Researcher: An exposed strand edge offers backbone hydrogen bonds, but a binder must also suit the mix of greasy and charged side chains around it. That is the problem on Rpo7, a DNA-directed RNA polymerase subunit from Saccharolobus solfataricus.

The target sequence is: MYKLIKARSIVRIPPNEFGKPLNEIALNELRQQYQEKILKDLGLVLAILNVKTSEEGILVFGDGATYHEVEFDMITYVPVVQEVVEGEVLQVDNYGIFVNLGPMDGLVHISQITDDTLKYDNVRGIIFGEKSKKVIQKGDKVRARVISVASTVTGRLPRIALTMRQPYLGKLEWITQTKK

The starting minibinder, 74 residues long, is: DVVYFRVEYSQSKPSKPFRDGKIELAVQPTTIVVDEMRRKGKIVTMRLRVTDEDGNVQIVDVTVNLNADSDDDQ

Modeller: Every structure and binding outcome here is predicted, and none is measured. Binder strand 3 and the following loop pair with the backbone of target L4, K6 and R8, while strands 4 to 6 cover target Y2, L46 and I75.

Researcher: What does S15→D do in a binder loop?

Modeller: Computed binding stays about the same. Serine has no stable contact, whereas aspartate lies against target V60 and Y67. Meanwhile binder I23 leaves target A7 and Y34, so the changes may offset each other. The start remains the best design so far.

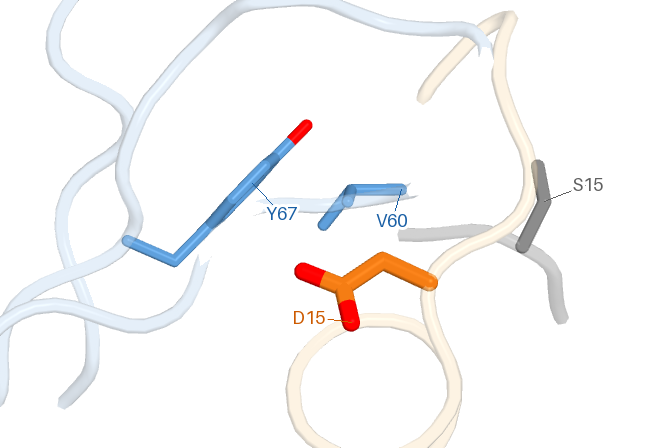
S15→D beside target V60 and Y67, with the old binder overlaid on the new pose, the old side chain gray, the new one orange and target residues blue. Here and below, any dashes link polar atoms that lie close in one sampled model; the text follows the consensus of the predictions, so the two can differ.

Researcher: And I32→M, in strand 4?

Modeller: Computed binding goes down. Isoleucine rests on target Y2, K3 and L4, but with methionine the binder cannot be placed reliably. A compact, beta-branched side chain probably suits this strand better than a flexible one, and I32 stays.

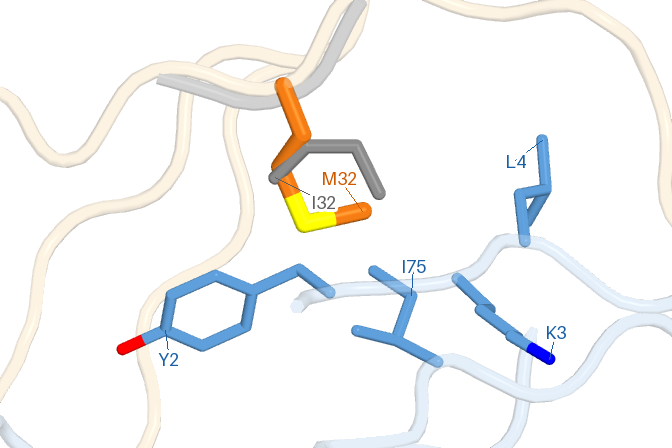
I32→M with target Y2, K3, L4 and I75.

Researcher: What about T63→M, in strand 6?

Modeller: That is expected to be a weaker binder, so it is dropped. Either residue only grazes target Q35 and E36. The binder shifts, however, and its I23 and L25 lose hydrophobic contacts, which may account for the decline.

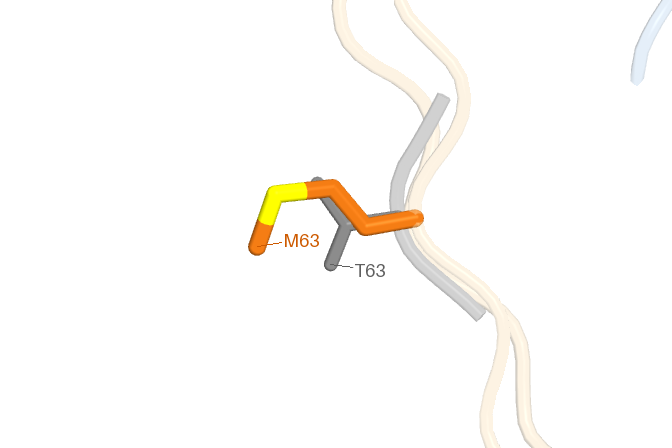
T63→M, with no target residue near enough to draw.

Researcher: Suppose I23→L in strand 3 comes with Q28→P in the following loop.

Modeller: Computed binding is essentially unchanged, and neither is kept. Leucine retains target A7 and trades S9 and Y34 for F72 as the pose moves. Proline, which lacks an amide hydrogen, still touches target K6 but loses the backbone hydrogen bond with target L4. This step cannot separate their effects.

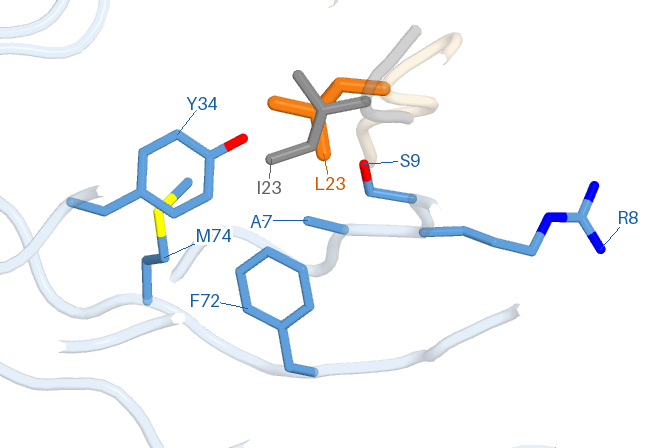
I23→L among target A7, S9, Y34, F72 and M74.

Researcher: How does E24→T fare in strand 3?

Modeller: It makes no real difference to computed binding. Threonine gives up glutamate's salt bridge to target R8 but preserves their backbone pairing, suggesting that the charge is dispensable. E24 remains.

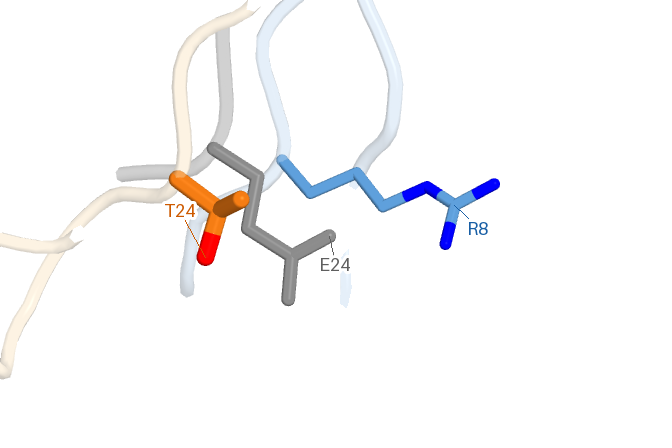
E24→T next to target R8.

Researcher: What follows from T30→A in strand 4, with D69→S in the loop near the C terminus?

Modeller: Computed binding goes up sharply, making this the best design so far. Alanine sits on target L4, as threonine does. Aspartate skims target K37, while serine skims E36 and G155 to L157, and binder V27 now meets target I5. A smaller residue at 30 might let the strands settle together, but neither replacement can take the credit alone, and such modest contact changes hardly explain the size of the gain.

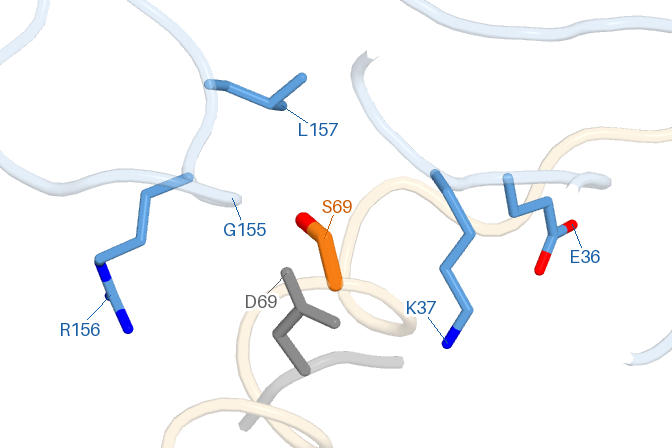
D69→S near target E36, K37, G155, R156 and L157.

Researcher: On that background, what does I32→W do in strand 4?

Modeller: It is expected to be a much weaker binder. Isoleucine's fit against target Y2, K3 and L4 gives way to an uncertain placement. As with methionine, the likely trouble is a longer side chain without beta branching, so I32 is retained.

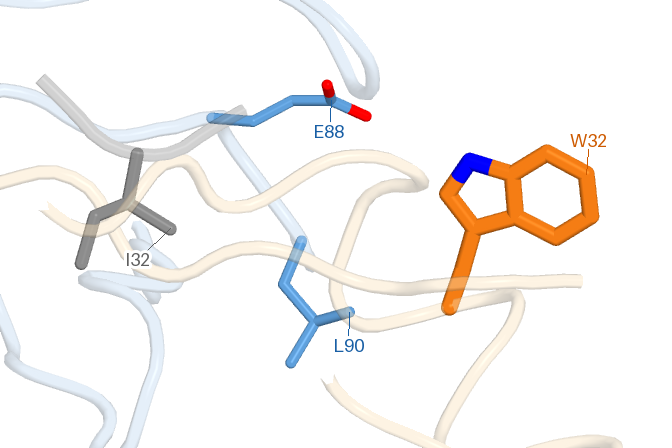
I32→W with target E88 and L90, the old binder overlaid on the new pose.

Researcher: And D20→V in strand 2, together with S69→Q in the loop?

Modeller: Computed binding holds level, so the pair is set aside. Valine brushes target K40, where aspartate has no regular partner, and glutamine reaches past serine's light contacts to lie on target L44 and L157. Binder F18, I32 and L66 each lose some packing, perhaps cancelling any benefit.

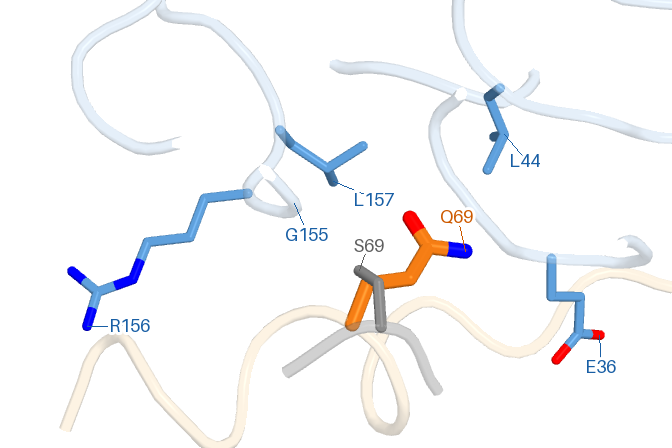
S69→Q with target E36, L44, R156 and L157.

Researcher: What about V62→F in strand 6 and D72→N in the tail?

Modeller: There is little change in computed binding, and both are left behind. Phenylalanine adds target A47 to valine's contact with L46, and asparagine hydrogen bonds to target K37 from a previously idle position. Packing on target L4, L42 and L90 is reduced elsewhere.

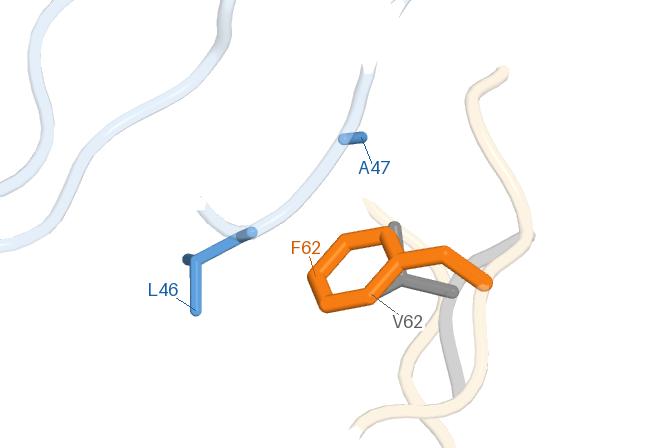
V62→F against target L46 and A47.

Researcher: Take Y4→L, D20→V and L25→V, in strands 1, 2 and 3, plus S69→Q in the loop.

Modeller: Computed binding goes up slightly, and all four carry forward. Binder position 4 loses its faint touch on target K141. The previously unengaged position 20 now meets target L42, and V25 keeps leucine's contacts with target I5, A7 and L42. Glutamine, longer than serine, hydrogen bonds to the backbone of target E36 and lies on L44 and L157. Since the replacements at 20 and 69 are neutral as a pair, the gain probably needs at least one of the others.

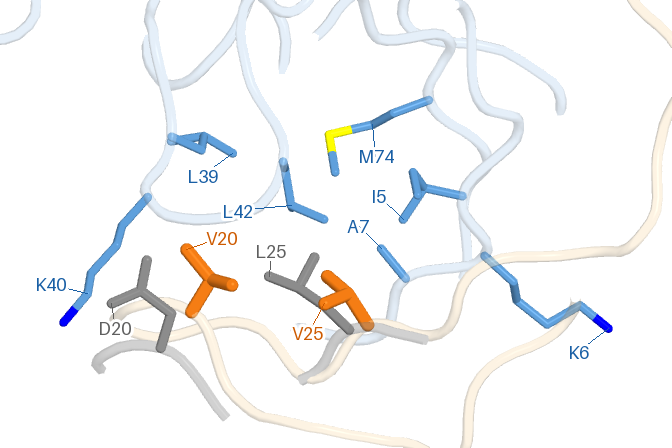
L25→V and D20→V with target I5, A7, L39, K40 and L42.

Researcher: What happens when Q69→D puts aspartate back in that loop?

Modeller: Computed binding scarcely moves. Aspartate keeps target L157, loses the hydrogen bond to target E36 and the contact with L44, and approaches the similarly charged target D105. Its being tolerated cautions against attributing the earlier large gain simply to removing this charge. Q69 stays.

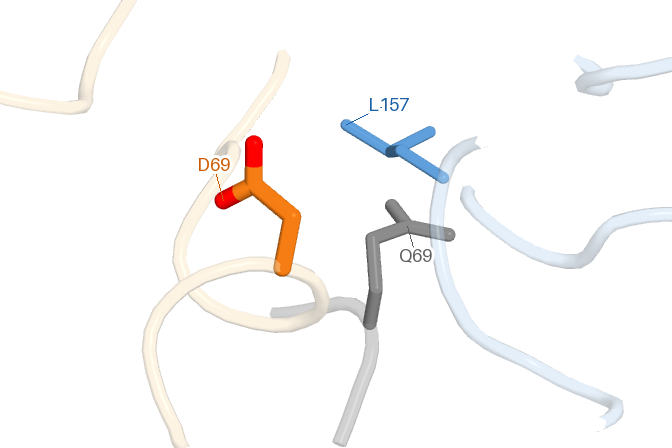
Q69→D by target L157, the old binder overlaid on the new pose.

Researcher: And F5→G in strand 1, with the loop replacements Q28→L, L66→I and Q69→D?

Modeller: Predicted binding is again similar, and none is adopted. Glycine gives up the ring's packing on target E86, G87 and K141, leaving a trace of contact with E86. Leucine preserves glutamine's backbone bond with target L4. Isoleucine keeps target P103 while swapping L157 for L44, and aspartate trades glutamine's partners for target D105. New packing by binder R6 and V64 may compensate.

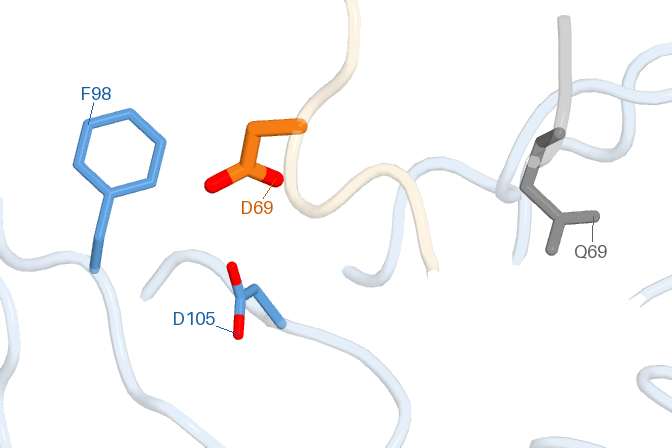
Q69→D near target F98 and D105, the old binder overlaid on the new pose.

Researcher: How about V20→W in strand 2, A30→W and M37→N in strand 4, and Q69→V in the loop?

Modeller: Computed binding goes down steeply, so the set is discarded. W20 keeps target L42 and adds L39 and K40, and W30 still touches target L4. N37 loosens methionine's contact with target G102, while V69 gains target I38 but loses the bond to E36. Binder F18 and V25 also lose packing. The bulky tryptophans may disturb neighbouring strands, though no single replacement can be blamed.

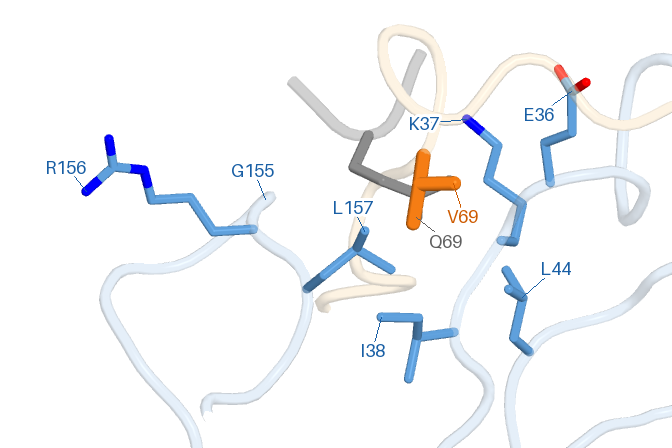
Q69→V among target E36, I38, L44 and L157.

Researcher: What of V3→Y and S12→W in loops, S10→I in strand 1, and V34→W in strand 4?

Modeller: This variant is expected to be a weaker binder and is not kept. Tyrosine exchanges a glancing contact with target E88 for packing and a backbone hydrogen bond at R143. Isoleucine loses serine's hydrogen bond to the backbone of target Y2, W12 loses a light touch on target K3, and W34 stays on Y2. The missing hydrogen bond is one possible cause among several.

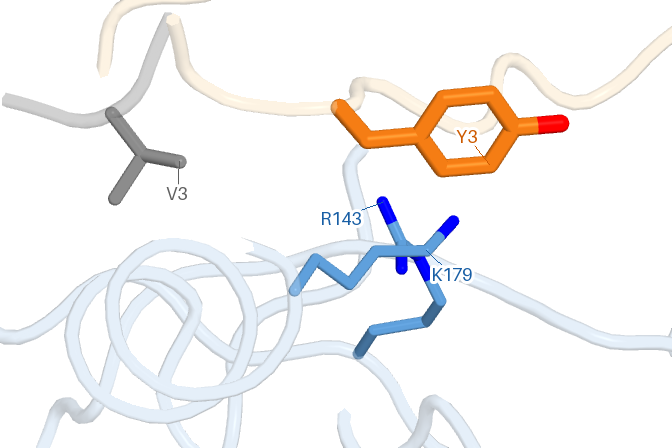
V3→Y with target R143 and K179, the old binder overlaid on the new pose.

Researcher: Consider F5→T in strand 1, with K22→G, Q28→V and A68→D in loops.

Modeller: Computed binding is about equal, leaving the best design so far in place. Threonine keeps only a faint contact with target K141, and glycine drops lysine's marginal ones with target R8 and S9. Aspartate meets target G155 and R156, where alanine grazes E36. Valine maintains the pairing with target L4, as befits a bond made by the backbone.

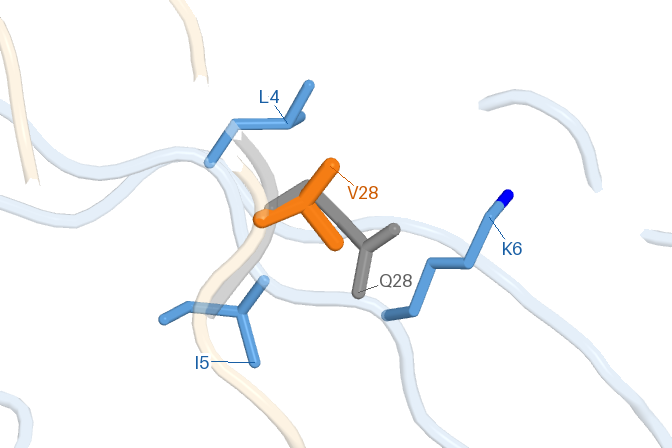
Q28→V alongside target L4, I5 and K6.

Researcher: What does V3→I do in the N-terminal loop?

Modeller: It leaves computed binding much as it is. The larger side chain lies on target G87, E88 and K141, where valine just reaches E88. Binder F5 loses K141, so contact may merely be redistributed. V3 remains.

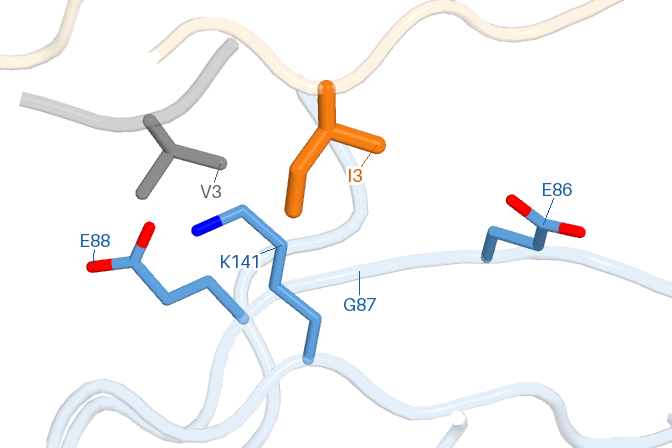
V3→I with target E86, G87, E88 and K141, the old binder overlaid on the new pose.

Researcher: And F5→T by itself?

Modeller: No appreciable change in binding is predicted. A hydrogen bond to target K141 takes the place of the ring's packing on E86, G87 and K141. This polar patch seems to accept either chemistry, and F5 is retained.

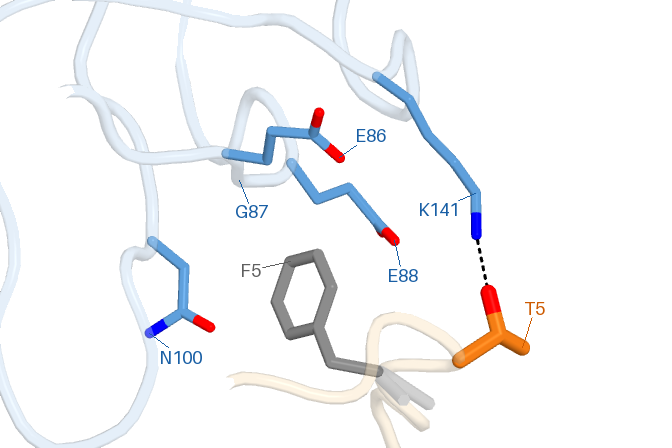
F5→T near target E86, G87, E88, N100 and K141.

Researcher: What about I23→L alone, in strand 3?

Modeller: That is expected to be a slightly stronger binder, and becomes the best design so far. Isoleucine touches target S9 and Y34, while leucine reaches Y34, F72 and M74. Branching farther from the backbone may fit this hydrophobic cluster better. Binder K22 also gains a backbone hydrogen bond to target S9, and E24 a salt bridge to target R8. The earlier neutral step has both Q28→P and a different background, so the benefit may depend on context.

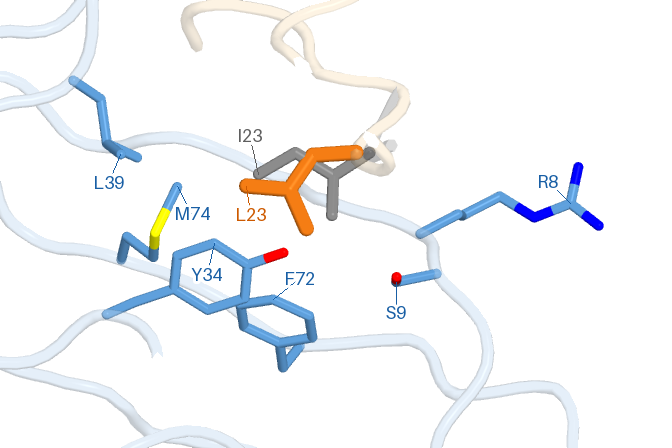
I23→L among target S9, Y34, L39, F72 and M74.

Researcher: And E36→I, in the binder's strand 4?

Modeller: Computed binding goes up a little, and the replacement is kept. Glutamate has no consistent partner, whereas isoleucine covers target G102, which binder M37 releases. A nonpolar, strand-favoring residue plausibly sits well against the backbone that glycine leaves exposed. Binder V50 also gains target L4.

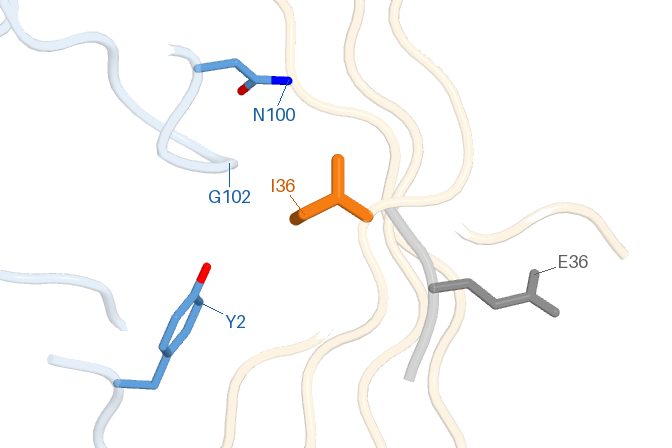
E36→I with target Y2, N100 and G102.

Researcher: Which design is best overall?

Modeller: The one carrying Y4→L, D20→V, I23→L, L25→V, T30→A, E36→I and D69→Q. It is expected to be a much stronger binder than the start, and its interface is predicted with confidence.

Its sequence is: DVVLFRVEYSQSKPSKPFRVGKLEVAVQPATIVVDIMRRKGKIVTMRLRVTDEDGNVQIVDVTVNLNAQSDDDQ

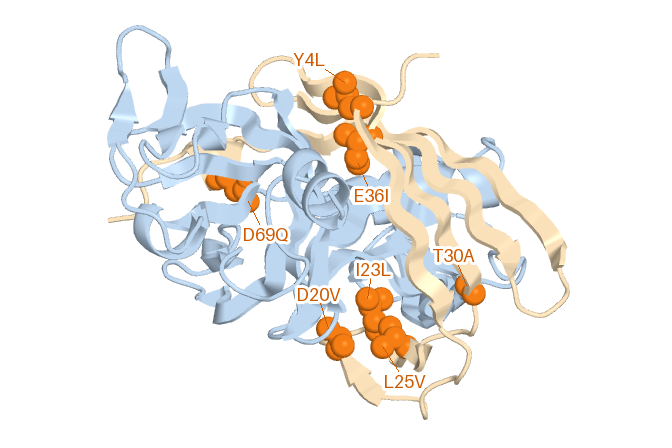
The final complex, with the target pale blue, the binder pale orange and side chains that differ from the start as orange spheres.

Researcher: So what does this target want from a binder?

Modeller: The predictions favor backbone pairing from binder positions 24, 26 and 28 to target R8, K6 and L4, flanked by moderately sized hydrophobic residues. Binder L23 fits target Y34 and F72, V20 and V25 cover target L42, I32 lies on target Y2 and K3, and I36 meets target G102. Binder M46, L48 and V62 extend that surface over target P103, I75 and L46. Alanine is favored at 30, although its gain comes jointly with a change at 69.

Binder positions 5, 24, 28 and 69 appear tolerant, and extra peripheral contacts often leave computed binding unchanged. The predictions argue against methionine or tryptophan at 32 and methionine at 63. Less certainly, since those replacements come in groups, they also discourage crowding the interface strands with tryptophans or removing the hydrogen bond from binder S10 to target Y2.